# Shaping an antibody Fv against an ArsR/SmtB regulator

The target, an ArsR/SmtB family metalloregulator from Roseibium: MCSATTEGLVPSEDERLATVYRALAHPARLAILRRLRSEPGACCGDIVKCLPLAQSTVSQHLQALKDAGLLMCQVKGRCCHYRVNEAGLQFARAASADFLDEIRIVDATGSSDKAITAVEQPPVCCPEGADP

The starting antibody Fv: VH: EVQLQESGPSLVKPSQTLSLTCSVTGDSVSSFRRSWIRKFPGNKLEYMGYIDYNGSTYYHPSLKSRISITRDTSKNQYYLQLNSVTTEDTATYYCARHPLQYWGQGTSVTVSS VL: DIVLTQSPATLSVTPGDSVSLSCRASQSVGAVVHWYQQKSHESPRLLIKYVTFLNSGIPSRFSGSGSGTDFTLSINSVETEDFGMYFCQQYIGDLLTFGGGTKLEIK

Folding the sequences together gives this model.
């Protein structure tokens, strides 16, 4: 039947979305993305001038964003010219919206004011049996 | 568990209004984005538009002047209204839930004199 | 509008063959491409989400790949139940569009 290489090697939809969220979970990286939107093709040195961060720190942020598919760079001469990866941003927007819509709590007129007594039950994924 | 079922006329005359109903069971019609899609003879699919959880609508630009999508949360139904139909609107019509995981069975509509 | 062009229009194969179906976009659509199967007298069935993610309940012989404007659905060792229509779909923003479809039929 199927080989384990196909199923075991493909990251889950949730893992790919989580990678995007992790890359966005830093104020400096949000600032970098805003800067590159307004000035596409900036080099690391140009970005360093706009942030109160060391060049090595900015470089690490740029790499994290690139690894998550939110930036791309093109090497020209001595530096990499960064720009927002529109395809990656489109994925992040669509997949995030789809996920958040899936888990959204519906305000069906009576449900928003009902008691939360059923919430006392522990989450199934919190493992009482998994931690001996 | 989640089920969608289209209902409405199978034959509509040109220049009339096509009205279809999607009955939803297994979830609330207002919980998710609800879509209408049609398949023409020749197996071409067209996304017609949606009504979102907050009641906002979006319509394909080619249909915008004559399409309306509405809902009734008390009946757990949503509706398609397509005005001024022509024979080119002959198609199988589907209701579906975004991200298009759940589809109705489809209802065939012929526009003919 | 973004046009999705699927090729070939018809693909005739013998069960057990491996096949690839092409979907080409008129402009970059990122990773927001889904694949659907539709058999005669049935509703479309979601196979692949976001280019590569296999939908729940879909056999692992189906896989997706691609980026930018060029996307592929692959079926490793076609089974008799796989014959039917296959559609790619994109939805950047609010406008969803479908490809013209590929008919997979028994040789």

The site combines the target's helical residues E13, R16 and the stretch from E86 to E102 with loop residues around P11 and R104. It is largely acidic, with a nonpolar patch at F91, A94 and A95.

Heavy- and light-chain residues carry the prefixes H: and L: and are numbered sequentially along each chain; target residues have no prefix. Each mutant is built on, and compared with, the best design so far, called the template. All structures and binding effects here are computed, and none has been measured.

## CDR-H1, CDR-L2 and the other contact loops

The first mutant pairs H:S30R with L:Y50F, and predicted binding is stronger. H:S30 only grazes R104 and V106, whereas the arginine makes a backbone hydrogen bond to R104. Removing the hydroxyl of L:Y50 costs a hydrogen bond to D98, but the ring keeps E13, F91 and A95 and adds A94. Either change could supply the gain, and both enter the template.

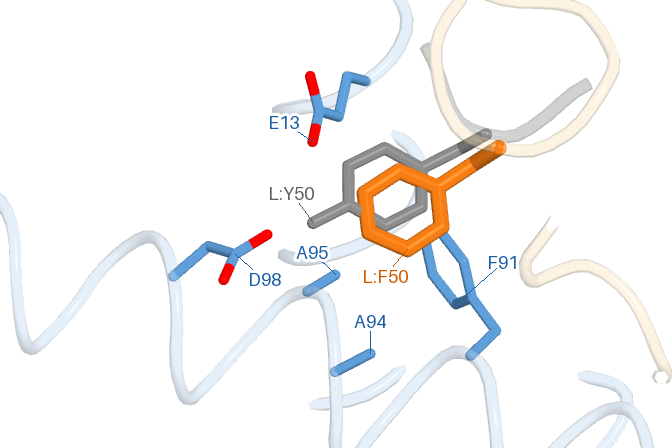
L:Y50F, with the old side chain gray, the new one orange, and target residues E13, F91, A94, A95 and D98 blue. In every panel, a dashed line is a polar contact in that particular model; a bond that most other predictions lack is treated as absent in the text.

H:F32V, H:Y53F and L:A31K together rank lower. In the template, H:F32 rests on D101 and E102, H:Y53 lies against R104, and L:A31 hardly reaches A87 and F91. The mutant cannot be placed reliably, so its contacts offer no explanation, and it is dropped.

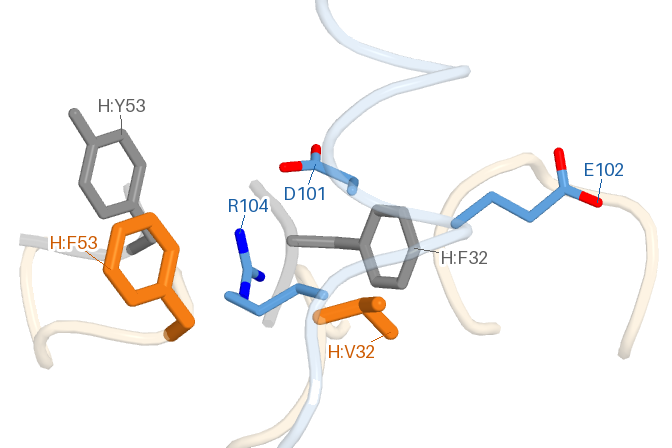
H:Y53F and H:F32V beside D101, E102 and R104.

The predicted effect of H:S28T with L:F50L is strongly negative. No dependable pose emerges. H:S28 merely brushes V106, so suspicion falls on L:F50, whose broad ring probably covers the nonpolar patch better than leucine can.

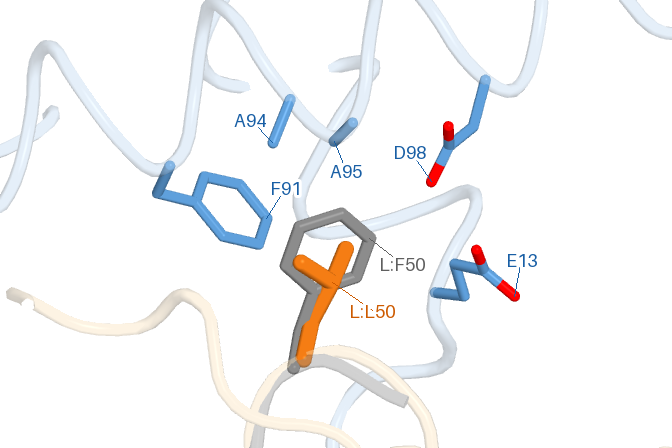
L:F50L beside E13, F91, A94, A95 and D98.

Combining H:F32S, H:Y53N and H:P99L is predicted to be very harmful. Small polar groups replace the rings on D101, E102 and R104, while H:P99 has little contact with D98 to lose. Lost packing is a plausible cause, though the mutant's placement is uncertain. The template stands.

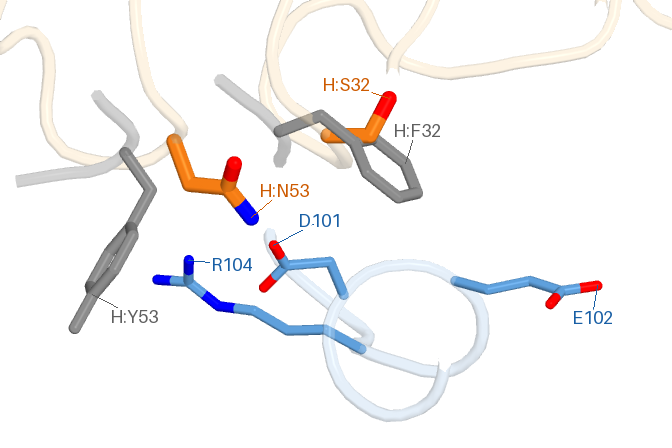
H:Y53N and H:F32S beside D101, E102 and R104.

## The light chain facing R16, Q90 and D98

With L:F53M and L:Y91F, predicted binding is much weaker. The template's L:F53 spans S12, E13, R16 and F91, and L:Y91 touches A94 and hydrogen-bonds to D98. The mutant, which has no trustworthy pose, gives up a flat ring at one position and a hydrogen-bond donor at the other. Neither change is kept.

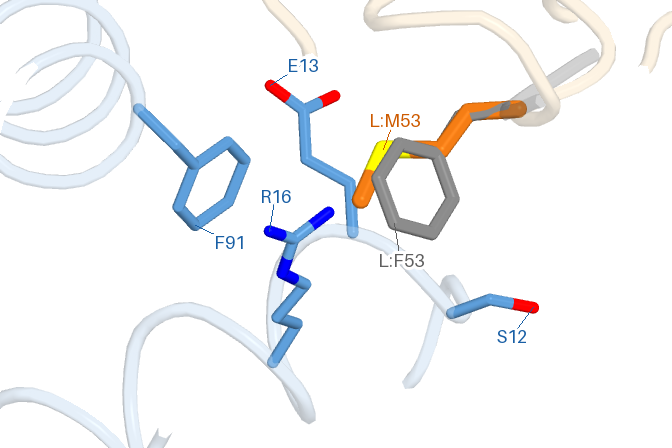
L:F53M laid onto the template's pose, with S12, E13, R16 and F91.

H:R30Y, L:G30K and L:F53G rank far lower as a set. H:R30 and L:G30 make backbone hydrogen bonds to R104 and Q90, respectively, and whether these survive is unclear in so uncertain a model. Glycine certainly cannot supply the side-chain packing of L:F53.

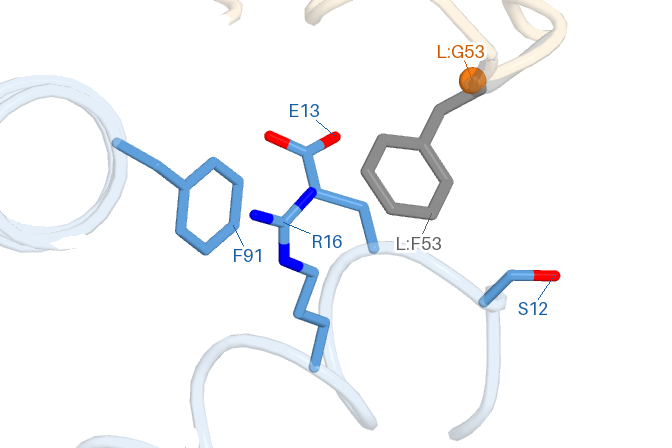
L:F53G laid onto the template's pose, with S12, E13, R16 and F91.

Next come H:P99Y and L:Y91D, with a strongly negative predicted effect. The Fv finds no convincing position. Aspartate would put a negative charge where L:Y91 bonds to D98, suggesting repulsion, and a bulky tyrosine at H:99 might crowd the same area.

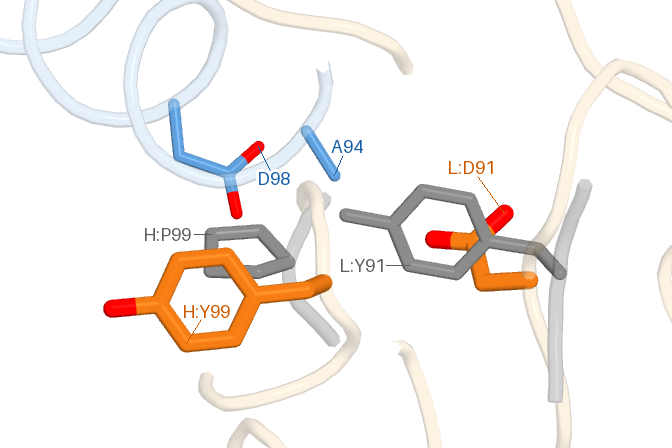
H:P99Y and L:Y91D laid onto the template's pose, with A94 and D98.

For L:G30Y, L:T52E and L:Y91R, predicted binding is much stronger. L:Y30 trades glycine's backbone bond to Q90 for packing along E86, A87 and Q90. L:E52 forms a salt bridge with R16, where threonine had no lasting contact. L:R91 replaces tyrosine's contacts with a salt bridge to D98. Matched charges and added surface probably both help, though their shares are unknown. All three join the template.

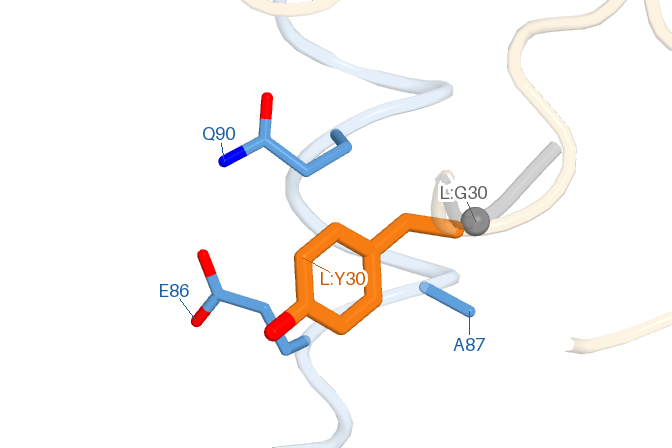
L:G30Y beside E86, A87 and Q90, with the old binder laid onto the new pose.

A mutant carrying H:Y53F, L:Y30R and L:F53H ranks far below this template. It alters the rings on R104, on E86 to Q90, and on the surface around E13, where L:F53 now also reaches P11. Without a credible pose, the loss cannot be traced to one of them.

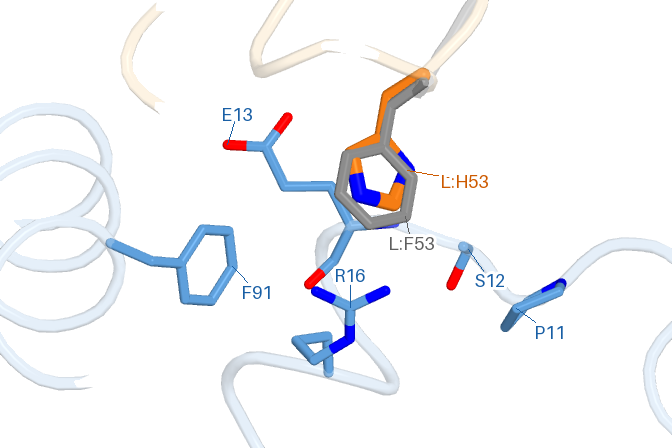
L:F53H laid onto the template's pose, with P11, S12, E13, R16 and F91.

## CDR-L2 and the surface around the target's F91

H:F32K with L:F50L is predicted to be very harmful. Lysine might seem a good partner for E102, which H:F32 touches, but the complex is too uncertain to show any pairing. This repeated failure of L:F50L, alongside a different change, suggests that the patch needs a ring.

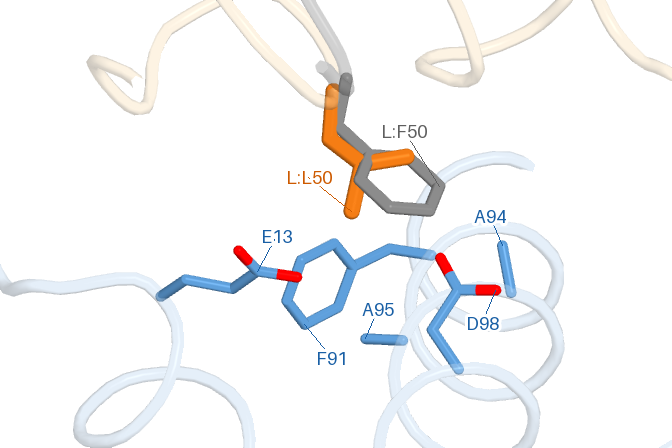
L:F50L beside E13, F91, A94, A95 and D98.

Predicted binding is weaker with L:K49R, L:F50Y and L:I92R. L:R49 keeps the salt bridge to E13 and L:Y50 regains the bond to D98, but L:R92 loses isoleucine's packing on Q90. The pose shifts: H:H98 bonds to D98, L:V32 meets A94, and H:P99 leaves D98. The added hydrogen bonds apparently do not compensate, and the template is retained.

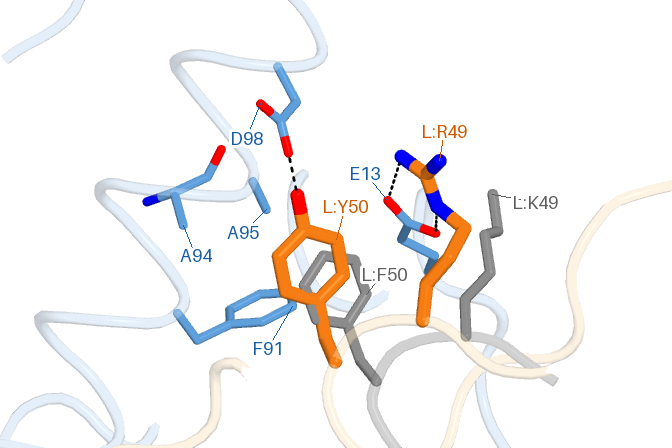
L:F50Y and L:K49R beside E13, F91, A94, A95 and D98.

H:Y53F plus L:F50D ranks far lower. The ring facing R104 loses its hydroxyl, and the ring on the nonpolar patch becomes a carboxylate near E13 and D98. That charge is the likelier problem, although no reliable structure confirms it.

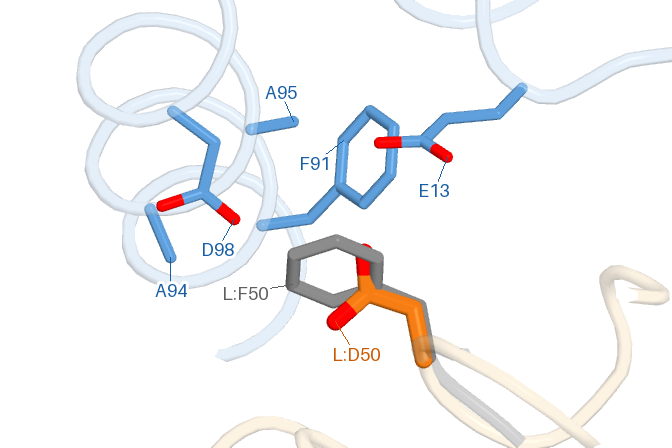
L:F50D laid onto the template's pose, with E13, F91, A94, A95 and D98.

The pair H:H98Y and L:F53V also has a strongly negative predicted effect. H:H98 scarcely touches D98 in the template, while L:F53 covers a surface that valine is probably too short to span. The mutant's pose is unresolved.

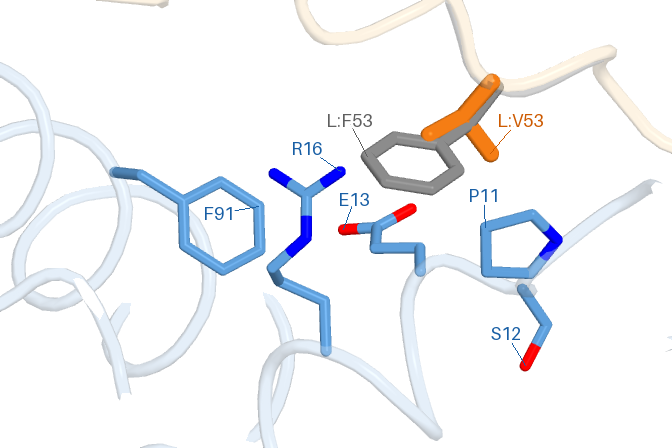
L:F53V laid onto the template's pose, with P11, S12, E13, R16 and F91.

H:Y53F, L:Y30V and L:F53H make predicted binding much weaker. Here a pose is available: H:F53 still meets R104, and L:V30 keeps E86, A87 and Q90. L:H53 hydrogen-bonds to R16 and the P11 backbone and packs against E13 and R16, but loses S12 and F91. Elsewhere, H:H98 bonds to D98 and L:E52 reaches V10, while L:V32 leaves Q90. Polar contacts seem a poor exchange for nonpolar coverage, and the mutant is discarded.

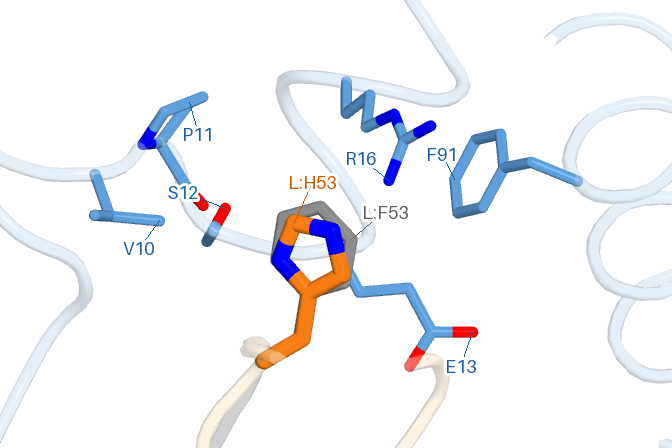
L:F53H beside V10, P11, S12, E13, R16 and F91, with the old binder laid onto the new pose.

L:F50Y with L:I92L is predicted to be harmful. Leucine preserves the contact with Q90, and tyrosine keeps the ring's packing while adding hydrogen bonds to D98 and the backbone of A94 and A95. The contacts do not explain the loss. Burying a hydroxyl may cost more than its bonds repay, consistent with the other exchanges between tyrosine and phenylalanine at L:50.

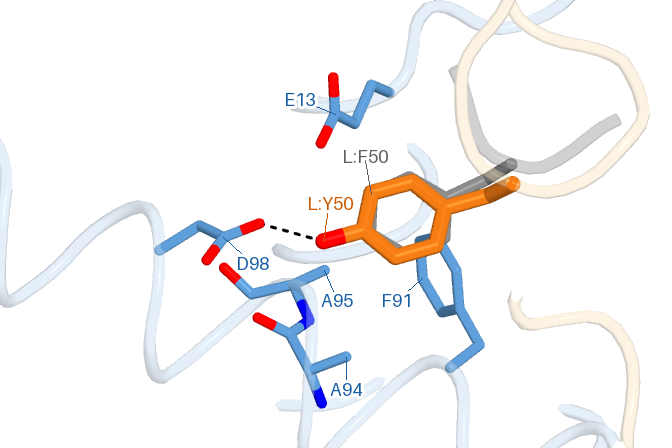
L:F50Y beside E13, F91, A94, A95 and D98.

## The CDR1 loops and the target's helix from Q90 to E102

H:F32I with L:V32L ranks higher. H:I32 packs on D101 where phenylalanine touched E102, L:L32 maintains the contact with Q90, and H:H98 gains a hydrogen bond to D98. A ring is thus not essential at H:32, and a large aliphatic group may be enough. Both changes pass into the template.

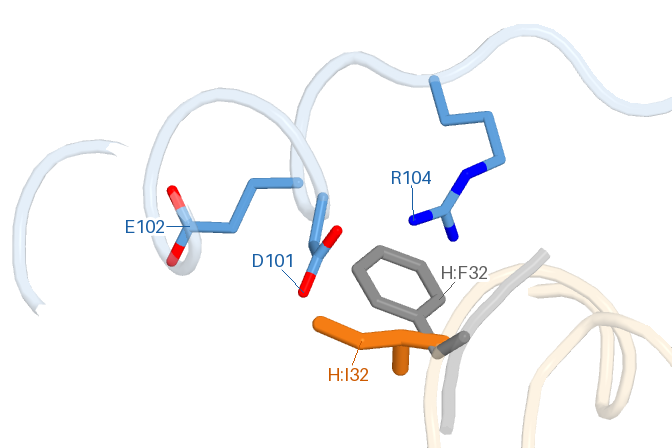
H:F32I beside D101, E102 and R104.

Adding H:P99I, L:A31V and L:K49R is predicted to be helpful. H:I99 keeps proline's packing on D98, L:V31 reaches F91 where alanine made no steady contact, and L:R49 bridges to D98 as well as E13. H:R97 gains a salt bridge with E102, and H:H98 switches from hydrogen bonding to packing on D98. The H:S31 backbone bond to R104 and the H:I32 contact with D101 disappear. Better charge pairing may outweigh these losses, and all three changes are kept.

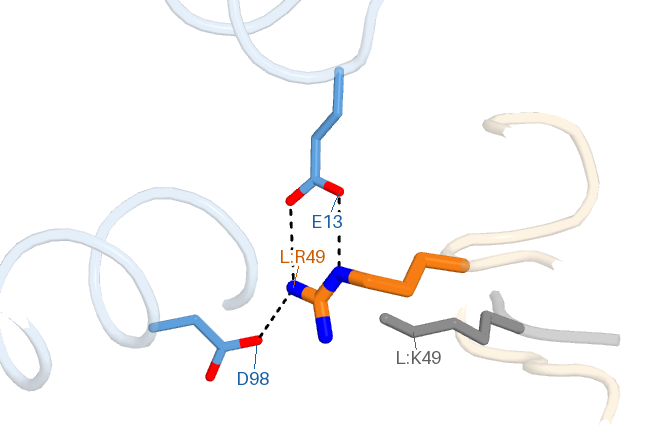
L:K49R beside E13 and D98.

## The whole interface

That mutant is the best design overall, with a confidently modelled interface and predicted binding much stronger than at the start.

Its sequences: VH: EVQLQESGPSLVKPSQTLSLTCSVTGDSVRSIRRSWIRKFPGNKLEYMGYIDYNGSTYYHPSLKSRISITRDTSKNQYYLQLNSVTTEDTATYYCARHILQYWGQGTSVTVSS VL: DIVLTQSPATLSVTPGDSVSLSCRASQSVYVLVHWYQQKSHESPRLLIRFVEFLNSGIPSRFSGSGSGTDFTLSINSVETEDFGMYFCQQRIGDLLTFGGGTKLEIK

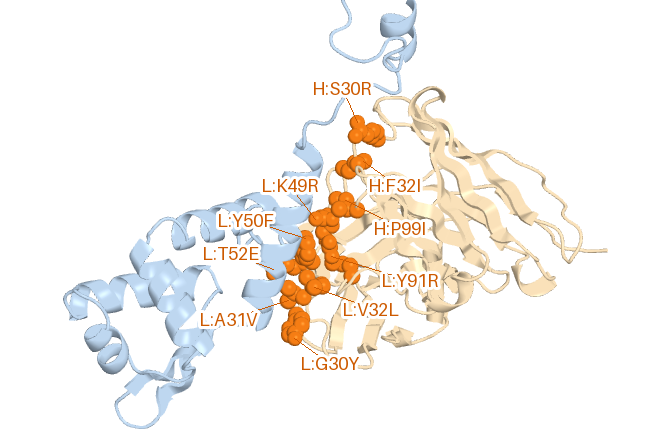
The final complex, with the target pale blue, the binder pale orange, and side chains that differ from the start as orange spheres.

The predictions favor a nonpolar core built on phenylalanines: L:F50 on the patch at F91, A94 and A95, and L:F53 across V10 to E13, R16 and F91. Around it they favor complementary charges, with L:R49 facing E13 and D98, L:R91 facing D98, H:R97 facing E102, and L:E52 facing R16.

The edges take substantial packing groups: L:Y30 along E86 to Q90, H:Y53 on R104, and aliphatic side chains at L:31, L:32, H:32 and H:99 against F91, Q90, E102 and D98, respectively.

The predictions argue against replacing either core phenylalanine, placing an acid near D98, or trading packing for extra hydrogen bonds. Every mutant that alters H:Y53 also ranks lower. Since changes always come in combination, these preferences remain inferences, best supported at L:50 and L:53, where the pattern repeats across several substitutions.